# Nanobody substitutions against a VCBS repeat-containing protein

The target is a VCBS repeat-containing protein from Chitinophagaceae.

Target sequence: MQFEKYEIEASSSLLRFEFYSIGPKGKVKKQVVFKVFEQNNNVFNIGFGDVDKDGNINDLVITGNQDSQKVLATVALTLFKFFEKHPHYFVFAIGSTKSRTRLYRIGISNNLMEIEQDFNVFGFAEEKWQKFKKDKDYEGFLIQLKNKKNSKFV

Starting nanobody, numbered sequentially: EVQLLESGGGLVQPGGSLRLSCAASGRLSDALISAWFRQAPGKERELVSEIDIGGNINYADSVKGRFTISRDNSKNTLYLQMNSLKPEDTAVYYCNAYYLRLIPSDDYWGQGTLVTVSS

The predicted pose of the binder on its target:
């Protein structure tokens, strides 16, 4: 059974997504941003968190809406939408803390069946990227489309 | 640090074949991307072919159907089989391995091997 998700609004480039977490704290604006990490090798970083007064993402803030599963499923949806427009990229994620990185692992694990239909998923451990396993801790996560083509060949 | 050493270049007639090898001192299976680039005289370096960590393989349009990239993890070696060679394939060919190590990432290059295609 798929997890419930919030509705998202996306920028025209599909590099920035917004949604609202709804719960005891009311409506809290959340943002998912894909940023270039290494242009020559088509690597993007995904960032996720609350939007501060200056428009920056703060992933250290706990929303308190008791909806972590719904929020993480919504972030996974933004990943699918990103790849609709950017199919030849790698996307990696790390949390600002070990606790945030573990939260990302849980979100991936809960959606893994859906994700693995179209994507390869890797975790960073032991100084290398390896195939993601549900019961292993990782320092970071990497995702790509299966059978990805590189559109930059001339 | 990973060291990359290319071999297998040389002089070959049009229509001929060569197999390039790139021996690595580090694990190529850990690289995000293992690739061959080439640089012809007076031209910019261009991507020829790549194999990535997920096993995806891509070729430049100019070499599709003629070149085959492969990787032997037991020998820690990247290969480029080049068939039906043309004079426009004349270039120095470089092995490249890119490792995403979060901070810092590492990009390694071989010294190159010259391929000359002429009658």
């Amino acid at each position: 059974m798929q997890f419930e998700k919030y509705e998202i609004e996306a920028s025209s480039s599909l590099l920035r997504f917004e949604f609202y977490s709804i719960g005891p704290k009311g409506k809290v604006k959340k943002q998912v941003v894909f940023k270039v990490f290494e242009q020559n090798n088509n690597v993007f970083n995904i960032g996720f968190g609350d939007v501060d007064k200056d428009g920056n993402i703060n992933d250290l803030v706990i929303t308190g809406n008791q909806d972590s599963q719904k929020v993480l499923a919504t972030v996974a949806l933004t990943l699918f939408k990103f790849f609709e427009k950017h199919p030849h990229y790698f996307v990696f994620a790390i949390g600002s803390t070990k606790s945030r990185t573990r939260l990302y692992r849980i979100g991936i694990s809960n959606n893994l069946m859906e994700i693995e239909q179209d994507f390869n998923v890797f975790g960073f451990a032991e100084e290398k990227w390896q195939k993601f396993k549900k019961d292993k801790d990782y320092e970071g996560f990497l995702i790509q489309l299966k059978n990805k083509k590189n559109s930059k060949f001339v | 640090e990973v060291q990359l050493l290319e071999s297998g270049g040389g002089l070959v007639q049009p229509g001929g074949s060569l197999r390039l090898s790139c021996a690595a001192s580090g694990r190529l299976s850990d690289a995000l991307i293992s690739a061959w680039f080439r640089q012809a005289p007076g031209k910019e370096r261009e991507l020829v072919s790549e194999i990535d960590i997920g096993g995806n393989i891509n070729y430049a349009d100019s070499v599709k159907g003629r070149f085959t990239i492969s990787r032997d993890n037991s020998k820690n070696t990247l290969y480029l089989q080049m068939n039906s060679l043309k004079p426009e394939d004349t270039a120095v060919y470089y092995c490249n391995a890119y490792y995403l190590r979060l901070i810092p990432s590492d990009d390694y290059w071989g010294q190159g091997t010259l391929v000359t295609v002429s009658s």

All structures and binding outcomes here come from computation, not measurement.

## Leu32Ile

Does Leu32Ile damage the interface?

Result: No, it likely benefits binding. In CDR1, leucine packs against only the target's Phe90, while isoleucine also reaches Trp129 and Leu142. Branching closer to the backbone seems to suit this hydrophobic patch. This candidate becomes the parent.

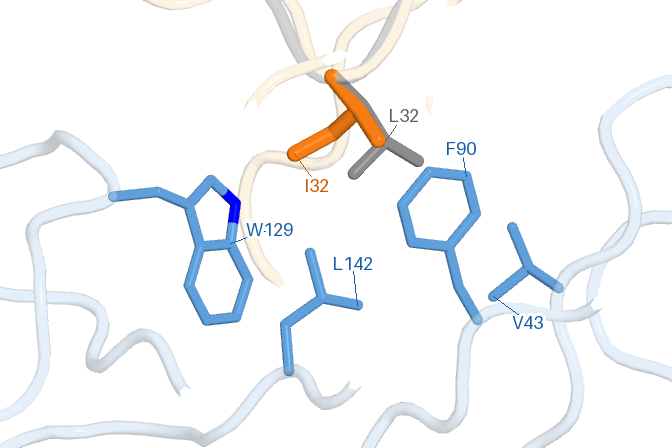
Leu32Ile near Phe90, Trp129 and Leu142, with the old side chain gray, the new one orange and target residues blue. Each close-up shows one of several predicted models, with close polar atoms joined by dashes; a bond that most other predictions lack is treated as absent in the text.

## Asn56Ile/Ser105Glu/Asp107Asn

What is the verdict on Asn56Ile/Ser105Glu/Asp107Asn?

Result: Favourable; predicted binding goes up. In CDR2, position 56 trades hydrogen bonds to the target's Asn147 and Lys148 backbone for packing against Lys146. In CDR3, positions 105 and 107 previously only grazed the target. Now Glu105 packs against its Phe37 and hydrogen-bonds to the backbone of Glu38 and Gln39, while Asn107 bonds to Gln39 and Asn40.

Securing that target loop plausibly helps, though no substitution is isolated. All three carry forward.

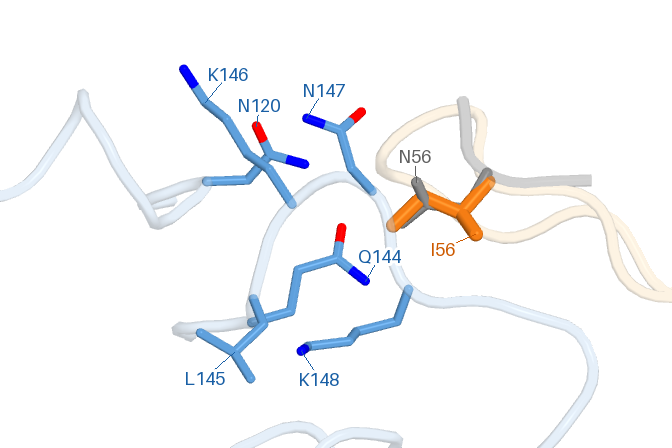
Asn56Ile beside target residues Lys146, Asn147 and Lys148.

## Ile32Val/Asn58Gly/Tyr59Lys

Is binding enhanced by Ile32Val/Asn58Gly/Tyr59Lys?

Result: No, predicted binding is diminished. Valine, one carbon shorter, keeps the target's Phe90 and Leu142 but loses Trp129. CDR2 positions 58 and 59 had only glancing contacts to give up. Reduced packing may contribute, as may the binder's Asn107 losing its bond to target Asn40. The parent stays.

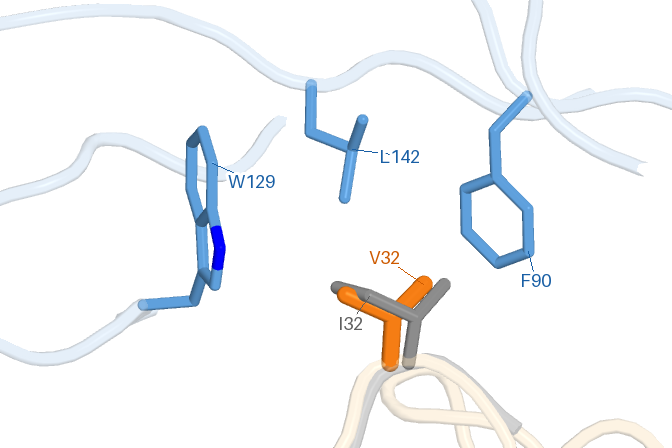
Ile32Val with target residues Phe90, Trp129 and Leu142.

## Asn58His/Tyr59Val/Asn96Ser

Is Asn58His/Tyr59Val/Asn96Ser expected to increase affinity?

Result: No, a decrease is expected. The original residues, in CDR2 and CDR3, only brush the target, and their replacements make no lasting contact. The cost may be indirect: binder Glu50 loses a salt bridge to target Lys152, and binder Asn107 loses hydrogen bonds to Gln39 and Asn40. None is kept.

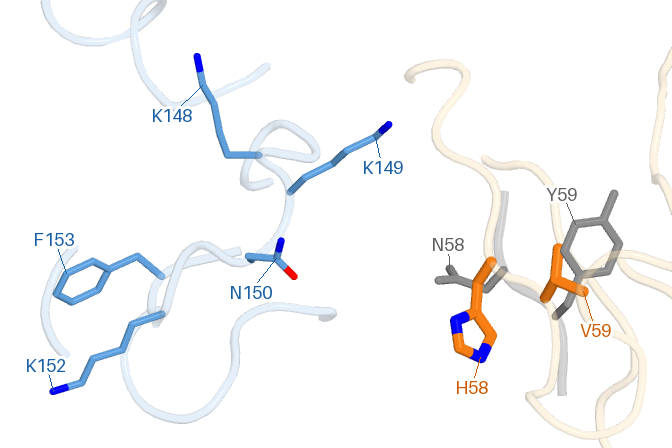
Asn58His/Tyr59Val near target residues Asn150, Lys152 and Phe153.

## Ile32Leu/Glu105Ser/Asn107Asp

Does Ile32Leu/Glu105Ser/Asn107Asp favour or disfavour binding?

Result: It disfavours binding in the prediction. These reversions leave Ile56 as the only difference from the start. Leu32 again touches just the target's Phe90, and Ser105 and Asp107 give up the hydrogen bonds to its Glu38–Asn40 loop. Ile56 apparently cannot sustain the gains alone, so the parent stands.

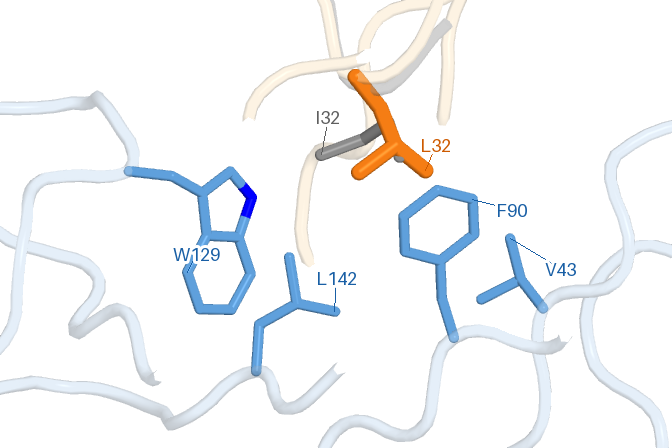
Ile32Leu with target residues Phe90, Trp129 and Leu142.

## Ile103Gln

What should Ile103Gln do to binding strength?

Result: Probably nothing. This CDR3 isoleucine has no stable target contact, and glutamine only skims the target's Phe37 and Ile94. The binder's Leu102 gains packing against Ile94 while its Asn107 loses a backbone hydrogen bond, changes that may offset each other. The parent is retained.

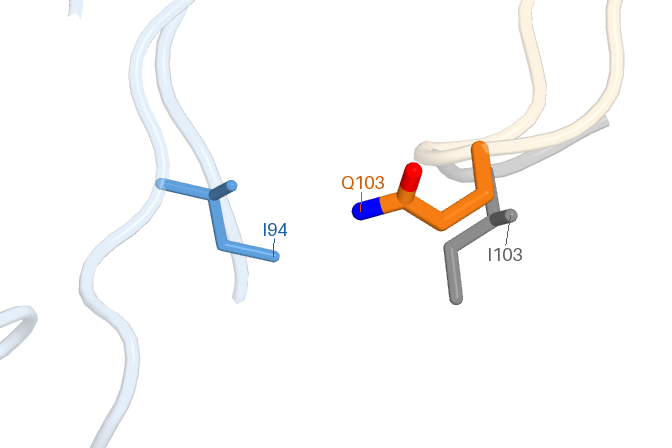
Ile103Gln near the target's Ile94.

## Gly54Leu

Does Gly54Leu harm the interface?

Result: Yes, binding likely suffers badly. The CDR2 glycine lies just against the target's Asn120, Phe122 and Gln144, and with leucine no reliable complex is predicted. There may be no room for a bulky side chain, or the loop may need glycine's backbone freedom. Glycine stays.

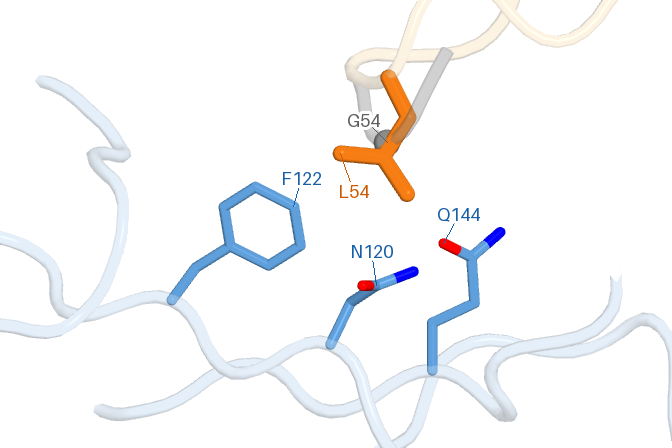
Gly54Leu beside target residues Asn120, Phe122 and Gln144.

## Glu50Asp/Tyr98Val/Leu100Ile

How does Glu50Asp/Tyr98Val/Leu100Ile fare?

Result: Unfavourably; predicted binding drops sharply. Asp50 in CDR2 keeps the salt bridge to target Lys152. In CDR3, Ile100 touches more target residues than leucine did, adding Val43 and Trp129 to its packing against Phe37 and Phe92.

However, Val98 cannot reproduce tyrosine's packing against the target's Asn40 and Val43, and binder Ile32 loses Phe90 and Trp129. Local gains may be disturbing the surrounding fit. The candidate is dropped.

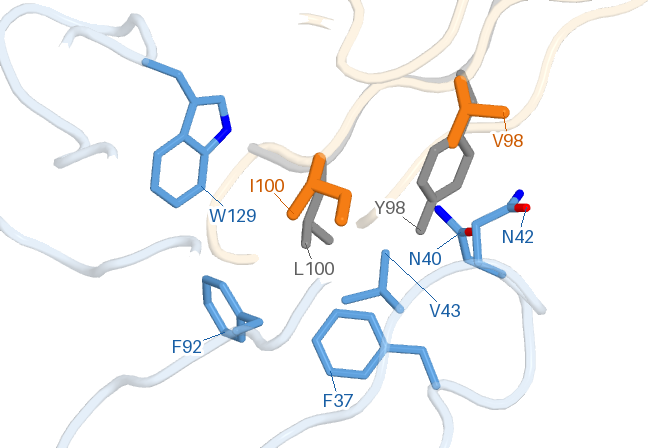
Leu100Ile and Tyr98Val among target residues Phe37, Asn40, Val43, Phe92 and Trp129.

## Leu28Pro

Does Leu28Pro enhance binding?

Result: No, predicted binding is greatly diminished. No dependable binding mode emerges, although Leu28 makes no lasting target contact, so contacts do not explain the loss. Proline restricts the backbone and could distort CDR1, which carries Ile32. Leucine remains.

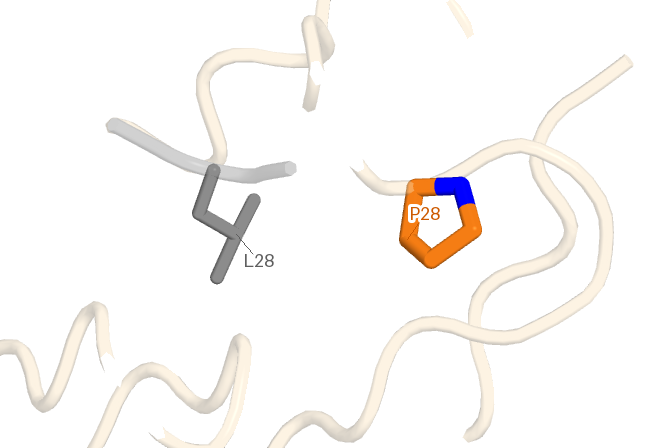
Leu28Pro laid onto the parent's pose, with no target residue close enough to draw.

## Asp52Tyr/Asn58Asp/Asn107Glu

Should Asp52Tyr/Asn58Asp/Asn107Glu raise affinity?

Result: No, a large decrease is expected, and the binder cannot be placed with confidence. In the parent, CDR2's Asp52 packs against target Phe90 and hydrogen-bonds to Gln144, while Asn58 is peripheral. Tyrosine may crowd that site, and Glu107 lacks the amide that can donate a hydrogen bond to the target's Gln39 backbone. Either could matter, and the parent stays.

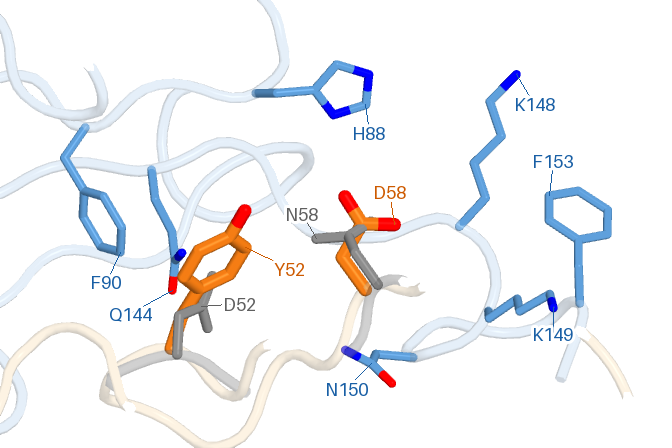
Asp52Tyr/Asn58Asp near target residues Phe90, Gln144, Asn150 and Phe153.

## Asp30Val

Does Asp30Val help or hinder binding?

Result: It is predicted to hinder binding strongly, leaving no trustworthy pose. Asp30 only brushes the target's Lys128, too little contact to explain this. Its negative charge may complement that lysine, or it may help shape CDR1. Aspartate is kept.

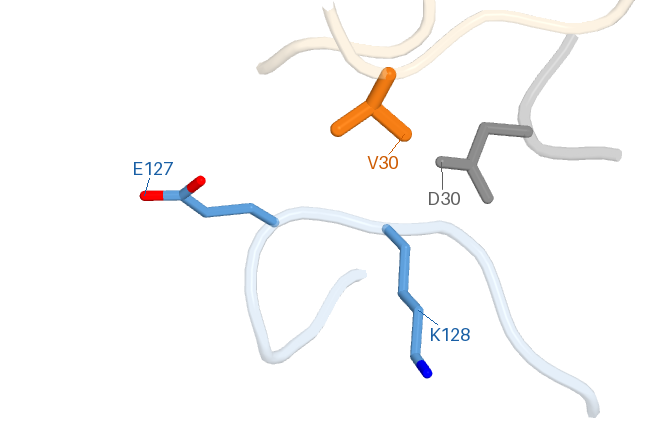
Asp30Val laid onto the parent's pose, near target residues Glu127 and Lys128.

## Ser29Thr/Ile103Gln/Pro104Tyr

What effect should Ser29Thr/Ile103Gln/Pro104Tyr have on binding?

Result: It probably strengthens it. Position 29 in CDR1 and position 104 in CDR3 make no stable target contact before or after, but Gln103 now packs against the target's Phe37 and Phe92. Since Ile103Gln alone was neutral, its partners seem to matter, perhaps because removing proline lets CDR3 settle differently. This candidate is the new parent.

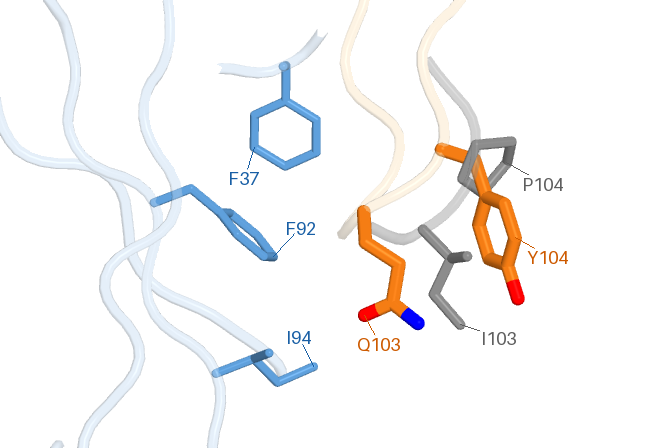
Ile103Gln and Pro104Tyr near target residues Phe37, Phe92 and Ile94.

## Ile32His/Glu50His/Leu100Lys

Does Ile32His/Glu50His/Leu100Lys damage the interface?

Result: Yes, binding likely suffers severely, and no convincing complex is predicted. Glu50 has no steady contact in this parent, but Ile32 sits against the target's Phe90, Trp129 and Leu142, and Leu100 against Phe37 and Phe92. A polar ring and a positive charge are plausibly poor matches for those greasy surfaces. None carries forward.

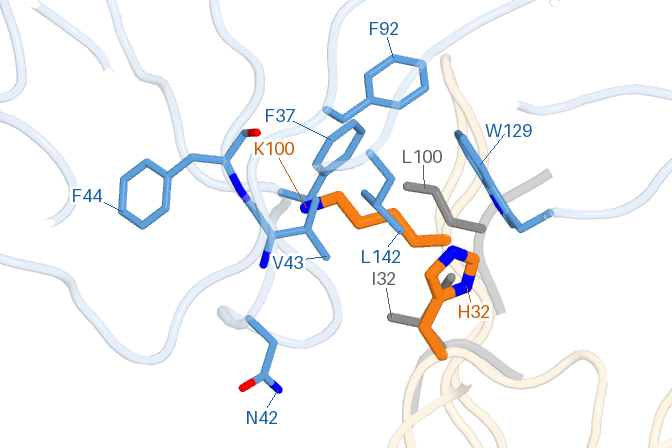
Leu100Lys and Ile32His laid onto the parent's pose, near target residues Phe37, Phe92, Trp129 and Leu142.

## Arg101Gly/Gln103Ile/Asn107Asp

What is the verdict on Arg101Gly/Gln103Ile/Asn107Asp?

Result: Unfavourable; predicted binding falls steeply. Position 101 in CDR3 only grazes the target with either residue. Ile103 loses the packing against target Phe37 and Phe92, and Asp107 loses the bonds to Gln39 and Asn40. The binder also shifts, and its Ile32 leaves Phe90 and Trp129, suggesting that CDR3 helps position the whole interface. The parent stays.

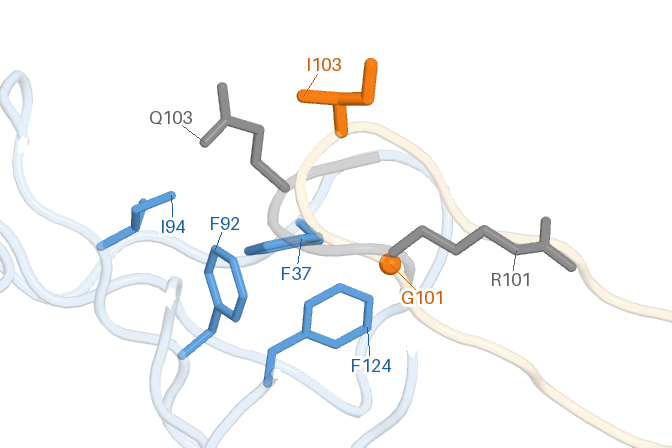
Gln103Ile and Arg101Gly near target residues Phe37, Phe92 and Phe124.

## Ile32Tyr/Ile53Pro/Asn107Gln

Is binding enhanced by Ile32Tyr/Ile53Pro/Asn107Gln?

Result: No, predicted binding is much diminished, with no credible pose. In the parent, CDR2's Ile53 packs against the target's Phe90, Phe122 and Trp129, sharing a patch with Ile32. Proline may bend that loop, tyrosine may overfill the patch, and Gln107 may be too long for asparagine's hydrogen bonds. These effects cannot be separated, and the candidate is discarded.

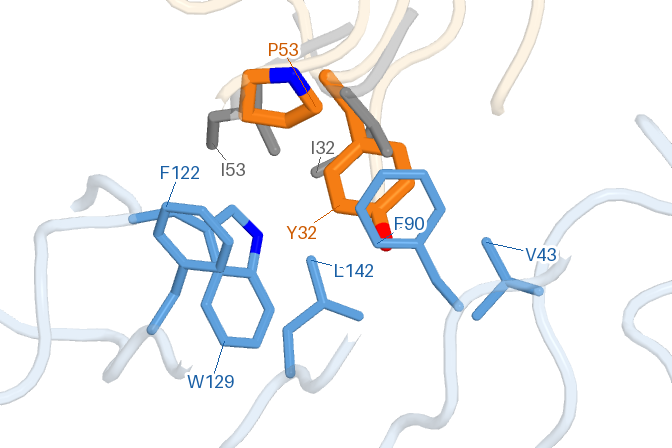
Ile32Tyr and Ile53Pro laid onto the parent's pose, near target residues Phe90, Phe122, Trp129 and Leu142.

## What this target wants

The best design carries Ser29Thr/Leu32Ile/Asn56Ile/Ile103Gln/Pro104Tyr/Ser105Glu/Asp107Asn. It has a confidently modelled interface and is predicted to bind far better than the start.

Final sequence: EVQLLESGGGLVQPGGSLRLSCAASGRLTDAIISAWFRQAPGKERELVSEIDIGGIINYADSVKGRFTISRDNSKNTLYLQMNSLKPEDTAVYYCNAYYLRLQYEDNYWGQGTLVTVSS

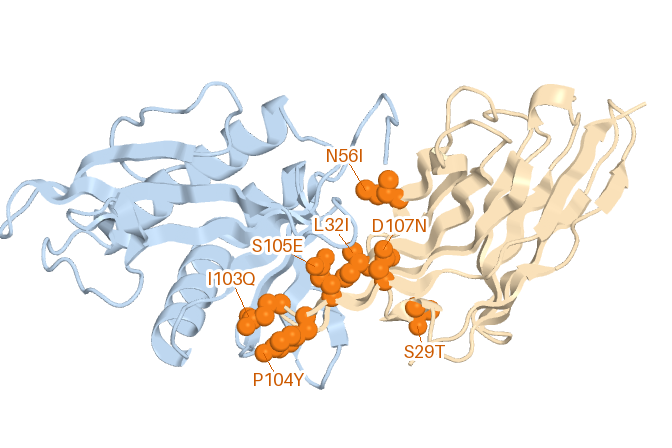
The final complex, with the target pale blue, the binder pale orange and side chains that differ from the start as orange spheres.

The predictions favour medium-sized aliphatic side chains against the target's aromatic strands. Binder Ile32 and Ile53 cover Phe90 and Trp129, Leu100 meets Phe37 and Phe92, and Leu102 meets Phe124. Only Leu32Ile shows a benefit in isolation.

Around that core, they favour well-placed polar groups: binder Asp52 bonding to target Gln144, and Glu105 and Asn107 holding the Glu38–Asn40 loop. Binder Tyr98 adds packing against Asn40 and Val43, and Gln103 packs against Phe37 and Phe92 when accompanied by Thr29 and Tyr104.

They disfavour leucine at binder position 54, proline at 28 and valine at 30, although the original residues touch the target little or not at all. Every candidate that replaces Ile32, Leu100 or Asn107 also fares worse, always alongside other substitutions, so those three are best kept.